The starting design was a 65-residue minibinder against a putative 23S rRNA (guanine-N1)-methyltransferase from Actinomycetes, possibly just one domain of that enzyme.

Target: MLSDAVPSLRCPVCRGPFGLSGAAPLSLVCVAGHSFDAAKQGYFNLLTGKGTVFEADTAEMVAARDDFLGAGHYAPLAEAIAEEAAPVLSVPGSLVLDSGTGTGHYLRTVLERTPAAAIGIDISKFALRRAARLNPGAVNLVWDIWRPLPIADHSVDAIIVVFAPRNPRNSPASCVQAAG

Starting binder: MKEIPKNKKIFIDIQPVFDEDGPSLVISVSYDDEDDSKLREKLKKYAEKAEEAFKKYAKFFLKKR

The binder's first strand paired with the target strand around I159 and V161, and binder D13 formed a salt bridge with target R166. The binder's helix lay across the target's helices, from F68 to E84. All structures and binding changes here were computed by a structure prediction model, not measured. Each mutant was built on the working design, the best so far, and mutations always refer to binder residues.

## Mutant 1

N7A, I12K and Q15M came together. N7 had grazed target D157, I12 had paired with the target strand and touched I81, and Q15 had hydrogen-bonded to the backbone of target A164. The mutant was predicted to engage the target far less strongly than the working design, and it could not be placed reliably. Burying lysine's charge among nonpolar groups was a plausible cause, though untested alone.

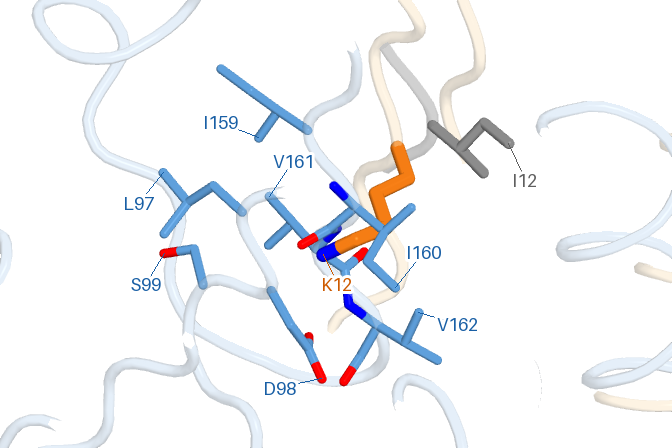
I12K, overlaid on the earlier pose near target I159 to V162, with the old side chain gray, the new one orange and target residues blue. Here and below, any dashes link polar atoms that lie close in one sampled model; a bond that most other predictions lack is treated as absent in the text.

## Mutant 2

I14W and Y46E replaced an isoleucine nestled against target L77, I81, V162 and F163 and a tyrosine resting on target P76 and A80. The pair was expected to weaken the complex. No dependable pose emerged. Tryptophan may have been too bulky, or glutamate too polar for its nonpolar neighbours.

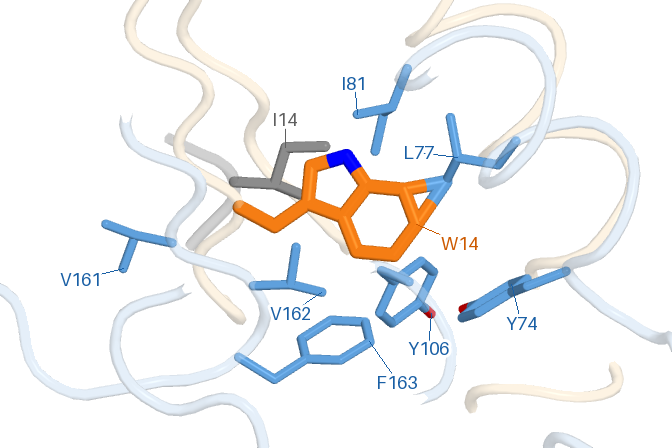
I14W with target L77, I81, V162 and F163.

## Mutant 3

Y57H changed a ring that lay against target F68. The prediction read as probably no real difference in affinity. Histidine kept the contact, suggesting that a smaller, more polar ring could serve. The working design was unchanged.

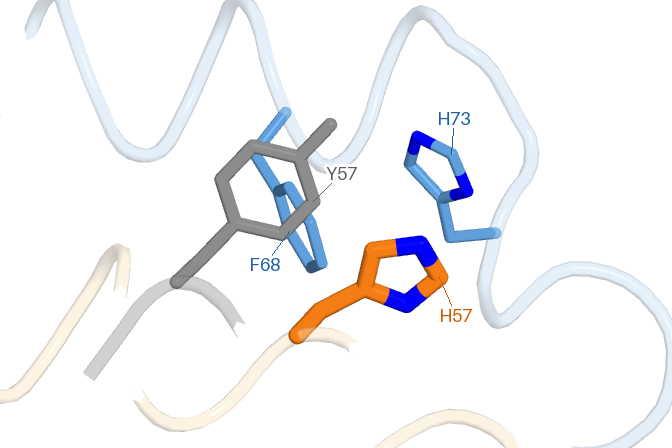
Y57H beside target F68 and H73.

## Mutant 4

Q15W, A50I and F54V altered the hydrogen-bond partner of target A164 and the helix residues touching target Y74. In this binder, they reduced predicted binding and left the pose uncertain. Losing glutamine's hydrogen bond or phenylalanine's broad surface could have been responsible, but the effects were inseparable.

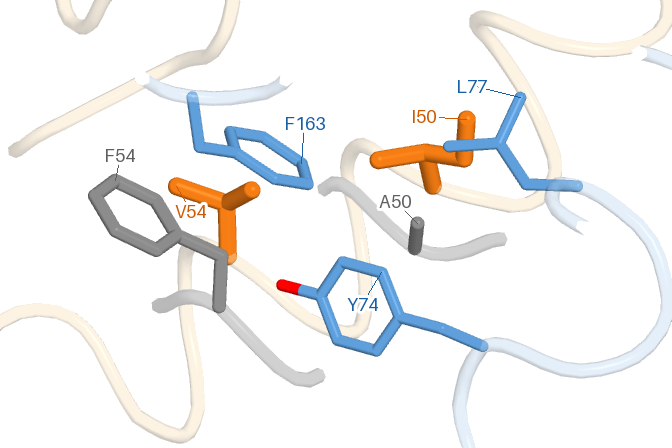
A50I and F54V, overlaid on the earlier pose near target Y74, L77 and F163.

## Mutant 5

I12E, I14V and F54E replaced side chains that met the target's I81, its L77–I81 patch and its Y74, respectively. The substitutions sharply reduced modelled affinity, and no convincing arrangement was found. The glutamates probably brought charge into greasy surroundings, while valine may have underfilled the space.

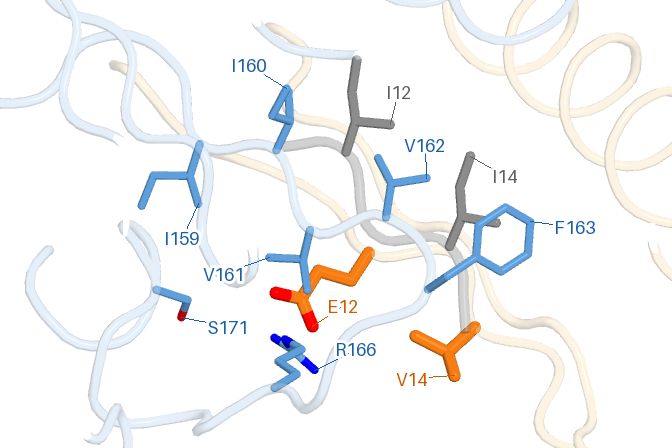
I14V and I12E, overlaid on the earlier pose along target I159 to F163.

## Mutant 6

P16Y replaced a strand proline touching target F163. Its computed effect was about neutral for affinity. Tyrosine retained that contact and hydrogen-bonded to target Y74, perhaps gaining little because such bonds compete with water. It was not kept.

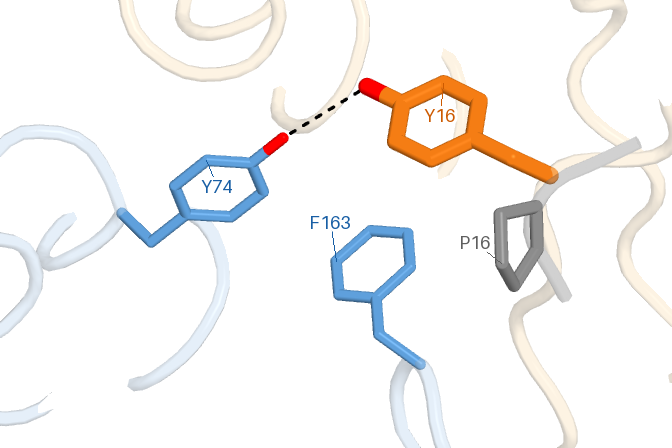
P16Y with target Y74 and F163.

## Mutant 7

K42R, Y46G and A50I all fell in the helix. K42 had formed salt bridges with target E83 and E84, Y46 had covered target P76 and A80, and A50 had touched target Y74. This mutant was predicted to engage the target more strongly, and it became the working design.

R42 kept the E84 bridge, G46 made only faint contact, and I50 reached target Y74, P76 and L77. Binder I12 lost its contact with target I81. Removing the tyrosine may have let isoleucine settle onto the nonpolar patch. Since A50I had also appeared in mutant 4, the credit belonged to the combination.

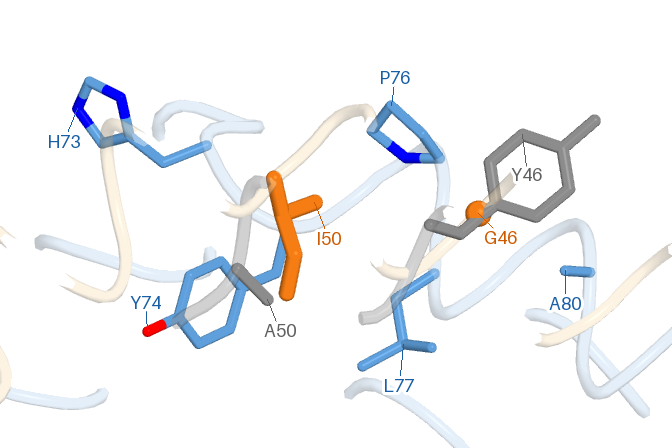
A50I and Y46G facing target Y74, P76, L77 and A80.

## Mutant 8

K49L changed a lysine that leaned on target P76. It was expected to leave the complex about as stable as before, and was set aside. Leucine touched the same proline, presumably doing what lysine's hydrocarbon stem had done. Elsewhere, binder Y31 traded contact with target V88 for a hydrogen bond to E84.

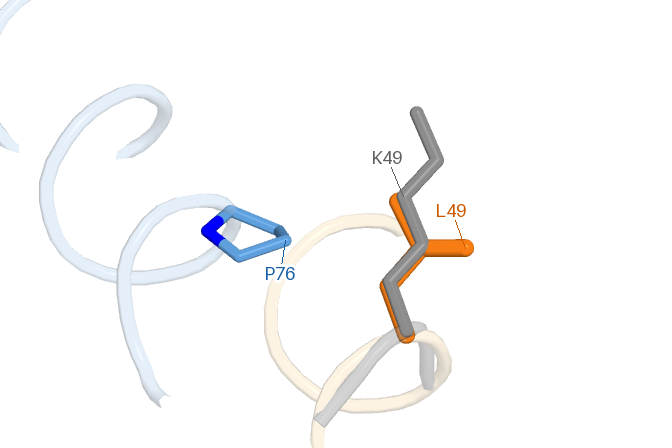
K49L next to target P76.

## Mutant 9

A53P replaced a helix alanine that only brushed target H73 and Y74. The prediction pointed to a probable gain in affinity, and the mutation joined the working design. Proline pressed against target Y74, binder F60 gained contacts with target A64 and R65, and binder K63 formed a salt bridge with target D122. Proline often bends helices, and a bend here may have brought the far end closer to the target.

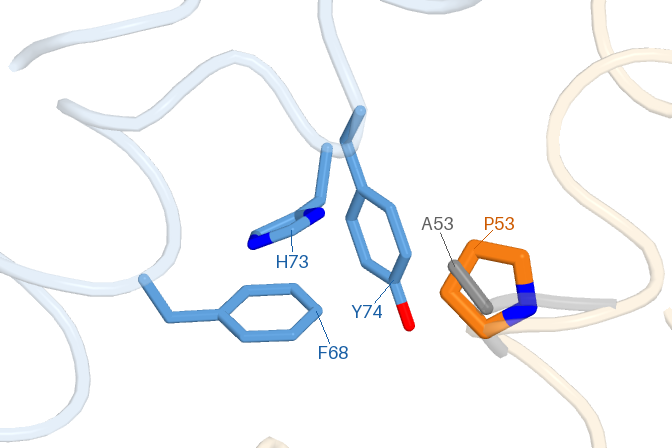
A53P near target F68, H73 and Y74.

## Mutant 10

K49L returned with K64N. K49 had rested on target P76, while K64 had skimmed target P165. Together they reduced predicted binding. L49 still touched P76, N64 lightly met target E55 and P165, and the binder's R65 lost contact with target W146. These small changes did not clearly explain the decline.

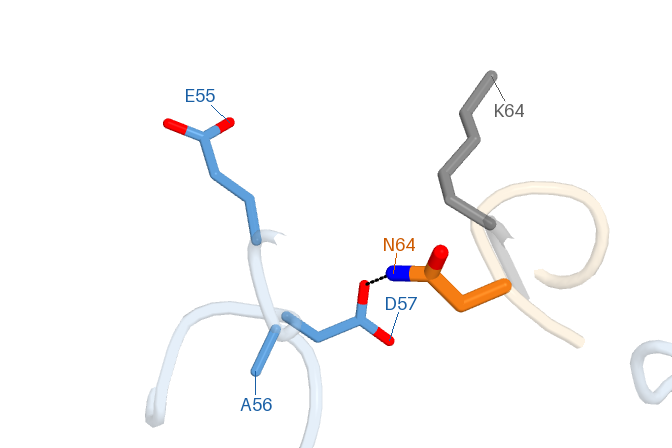
K64N near target E55, A56 and D57.

## Mutant 11

L39Y, Y57Q and R65W changed residues touching the target's E84, its F68, and its F54 and W146, respectively. The substitutions were roughly neutral for modelled affinity and were not adopted. Y39 hardly reached E84, W65 had no lasting partner, and binder F60 lost its contacts with target A64 and R65. Q57 stayed on F68 and hydrogen-bonded to target Y74, possibly offsetting those losses.

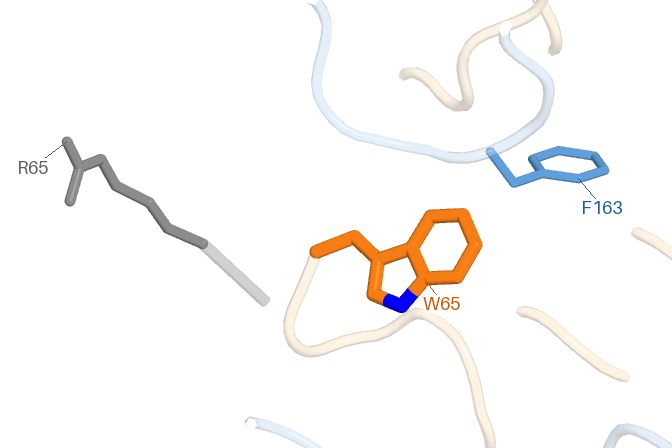
R65W and target F163, with the old binder overlaid on the new pose.

## Mutant 12

I10K, A47G and F61Y came next. I10 had paired with the target strand and sat against E84, V88 and A158. A47 had grazed target L77, and F61 had lain among target R65, F68, L69 and Y74. The set was computed to be strongly affinity-reducing, with no trustworthy pose. Lysine's charge or tyrosine's hydroxyl may have been costly to bury, and glycine may have loosened the helix.

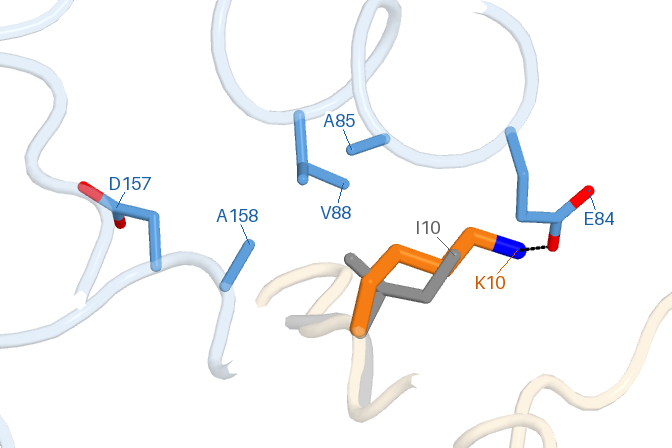
I10K among target E84, A85, V88, D157 and A158.

## Mutant 13

I4E and I10L changed a loop residue touching target P87 and the strand residue beside target V88 and A158. The mutant was predicted to engage the target about as strongly as the working design, which stayed in place. E4 made no steady contact. L10 preserved the backbone pairing and touched target A85, V88 and A158, suggesting that nonpolar character mattered more here than exact shape.

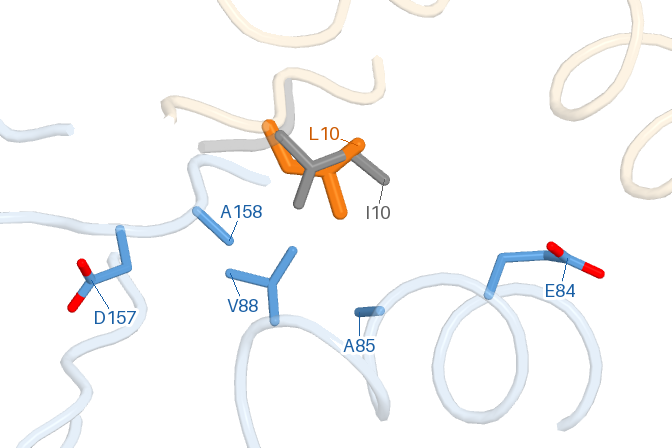
I10L with target A85, V88 and A158.

## Mutant 14

L39I and K64N replaced a leucine against target E84 and the lysine that skimmed target P165. The pair was expected to strengthen the complex, and both entered the working design. I39 stayed on E84, N64 had no consistent partner, and binder K9 gained a hydrogen bond to the backbone of target H154. Binder I14 and R65 lost their packing on target F163 and W146, respectively. These contacts offered no clear explanation, and K64N had accompanied a decline in mutant 10.

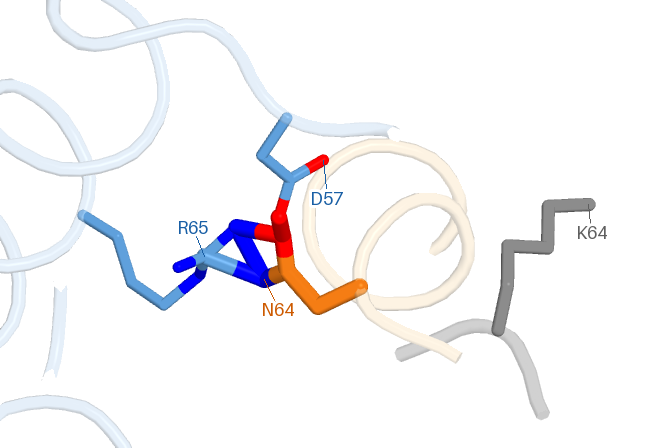
K64N with target D57 and R65, the old binder overlaid on the new pose.

## Mutant 15

I4L, P5L and Q15W changed two loop residues without steady contacts and the glutamine bonded to target A164. The prediction indicated a probable loss in affinity. The pose shifted: the leucines gathered around target V156, L4 made backbone hydrogen bonds there, and W15 lay on target R166. Meanwhile, binder I14 left target L77, binder K9 lost its bond to target H154, and binder E3 approached the like-charged target D153. The new contacts apparently did not repay the disturbance.

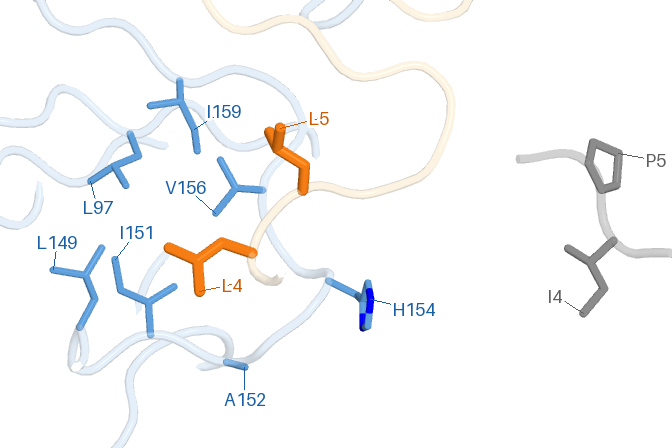
I4L and P5L near target L149, I151, V156 and I159, with the old binder overlaid on the new pose.

## Mutant 16

I14R replaced the isoleucine that touched target L77 and I81 and paired with the backbone of V161 and F163. In this binder, it greatly reduced predicted binding, and no credible pose remained. As a lone mutation, it isolated the position: a long, charged side chain probably could not be accommodated in this nonpolar site.

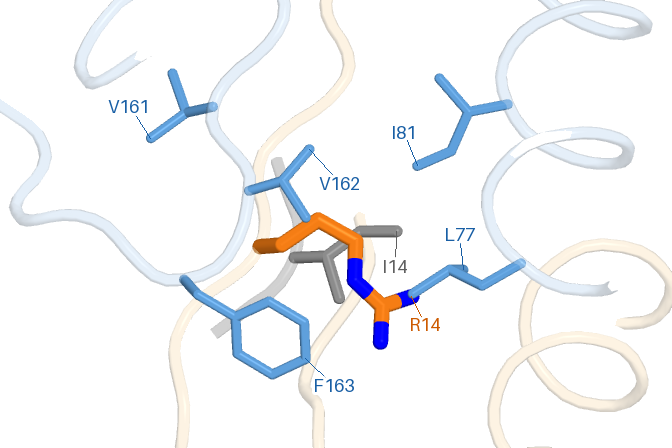
I14R among target L77, I81, V161, V162 and F163.

## What the predictions favored

The best design was mutant 14, carrying L39I, K42R, Y46G, A50I, A53P and K64N. Its interface was modelled confidently, and its predicted binding was far better than the starting design's.

Final binder: MKEIPKNKKIFIDIQPVFDEDGPSLVISVSYDDEDDSKIRERLKKGAEKIEEPFKKYAKFFLKNR

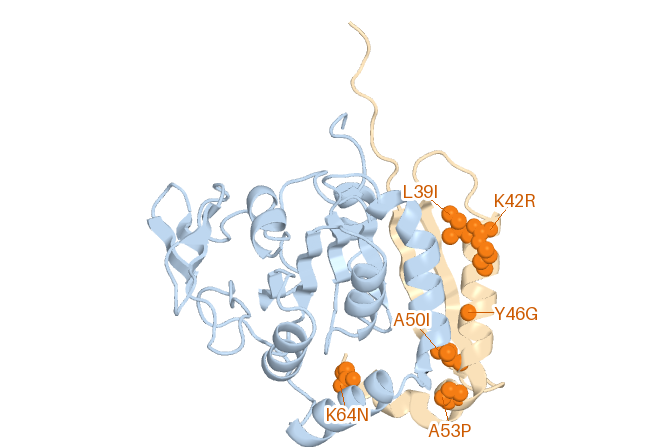
The final complex, with the target pale blue, the binder pale orange and side chains that differ from the start as orange spheres.

The predictions favored a strand paired with target D157 to F163, carrying aliphatic side chains: isoleucine or leucine at binder position 10, and isoleucine at 12 and 14. Binder F11 lay on the target strand, D13 bridged to target R166, and Q15 bonded to target A164, although D13 and F11 were never varied.

On the binder's helix, they favored I50 combined with G46, and P53, over the target's Y74–L77 patch. Aromatic F54 and F61 remained against target Y74 and its neighbours, and a positive residue at 42 faced target E84. Binder positions 16, 49 and 57 tolerated the alternatives tried singly.

Chiefly to be avoided was charge at binder positions 10, 12 and 14, although only I14R showed this alone. Every mutant replacing binder I14, Q15 or F54 had weaker predicted binding, so the cautious choice was to keep them.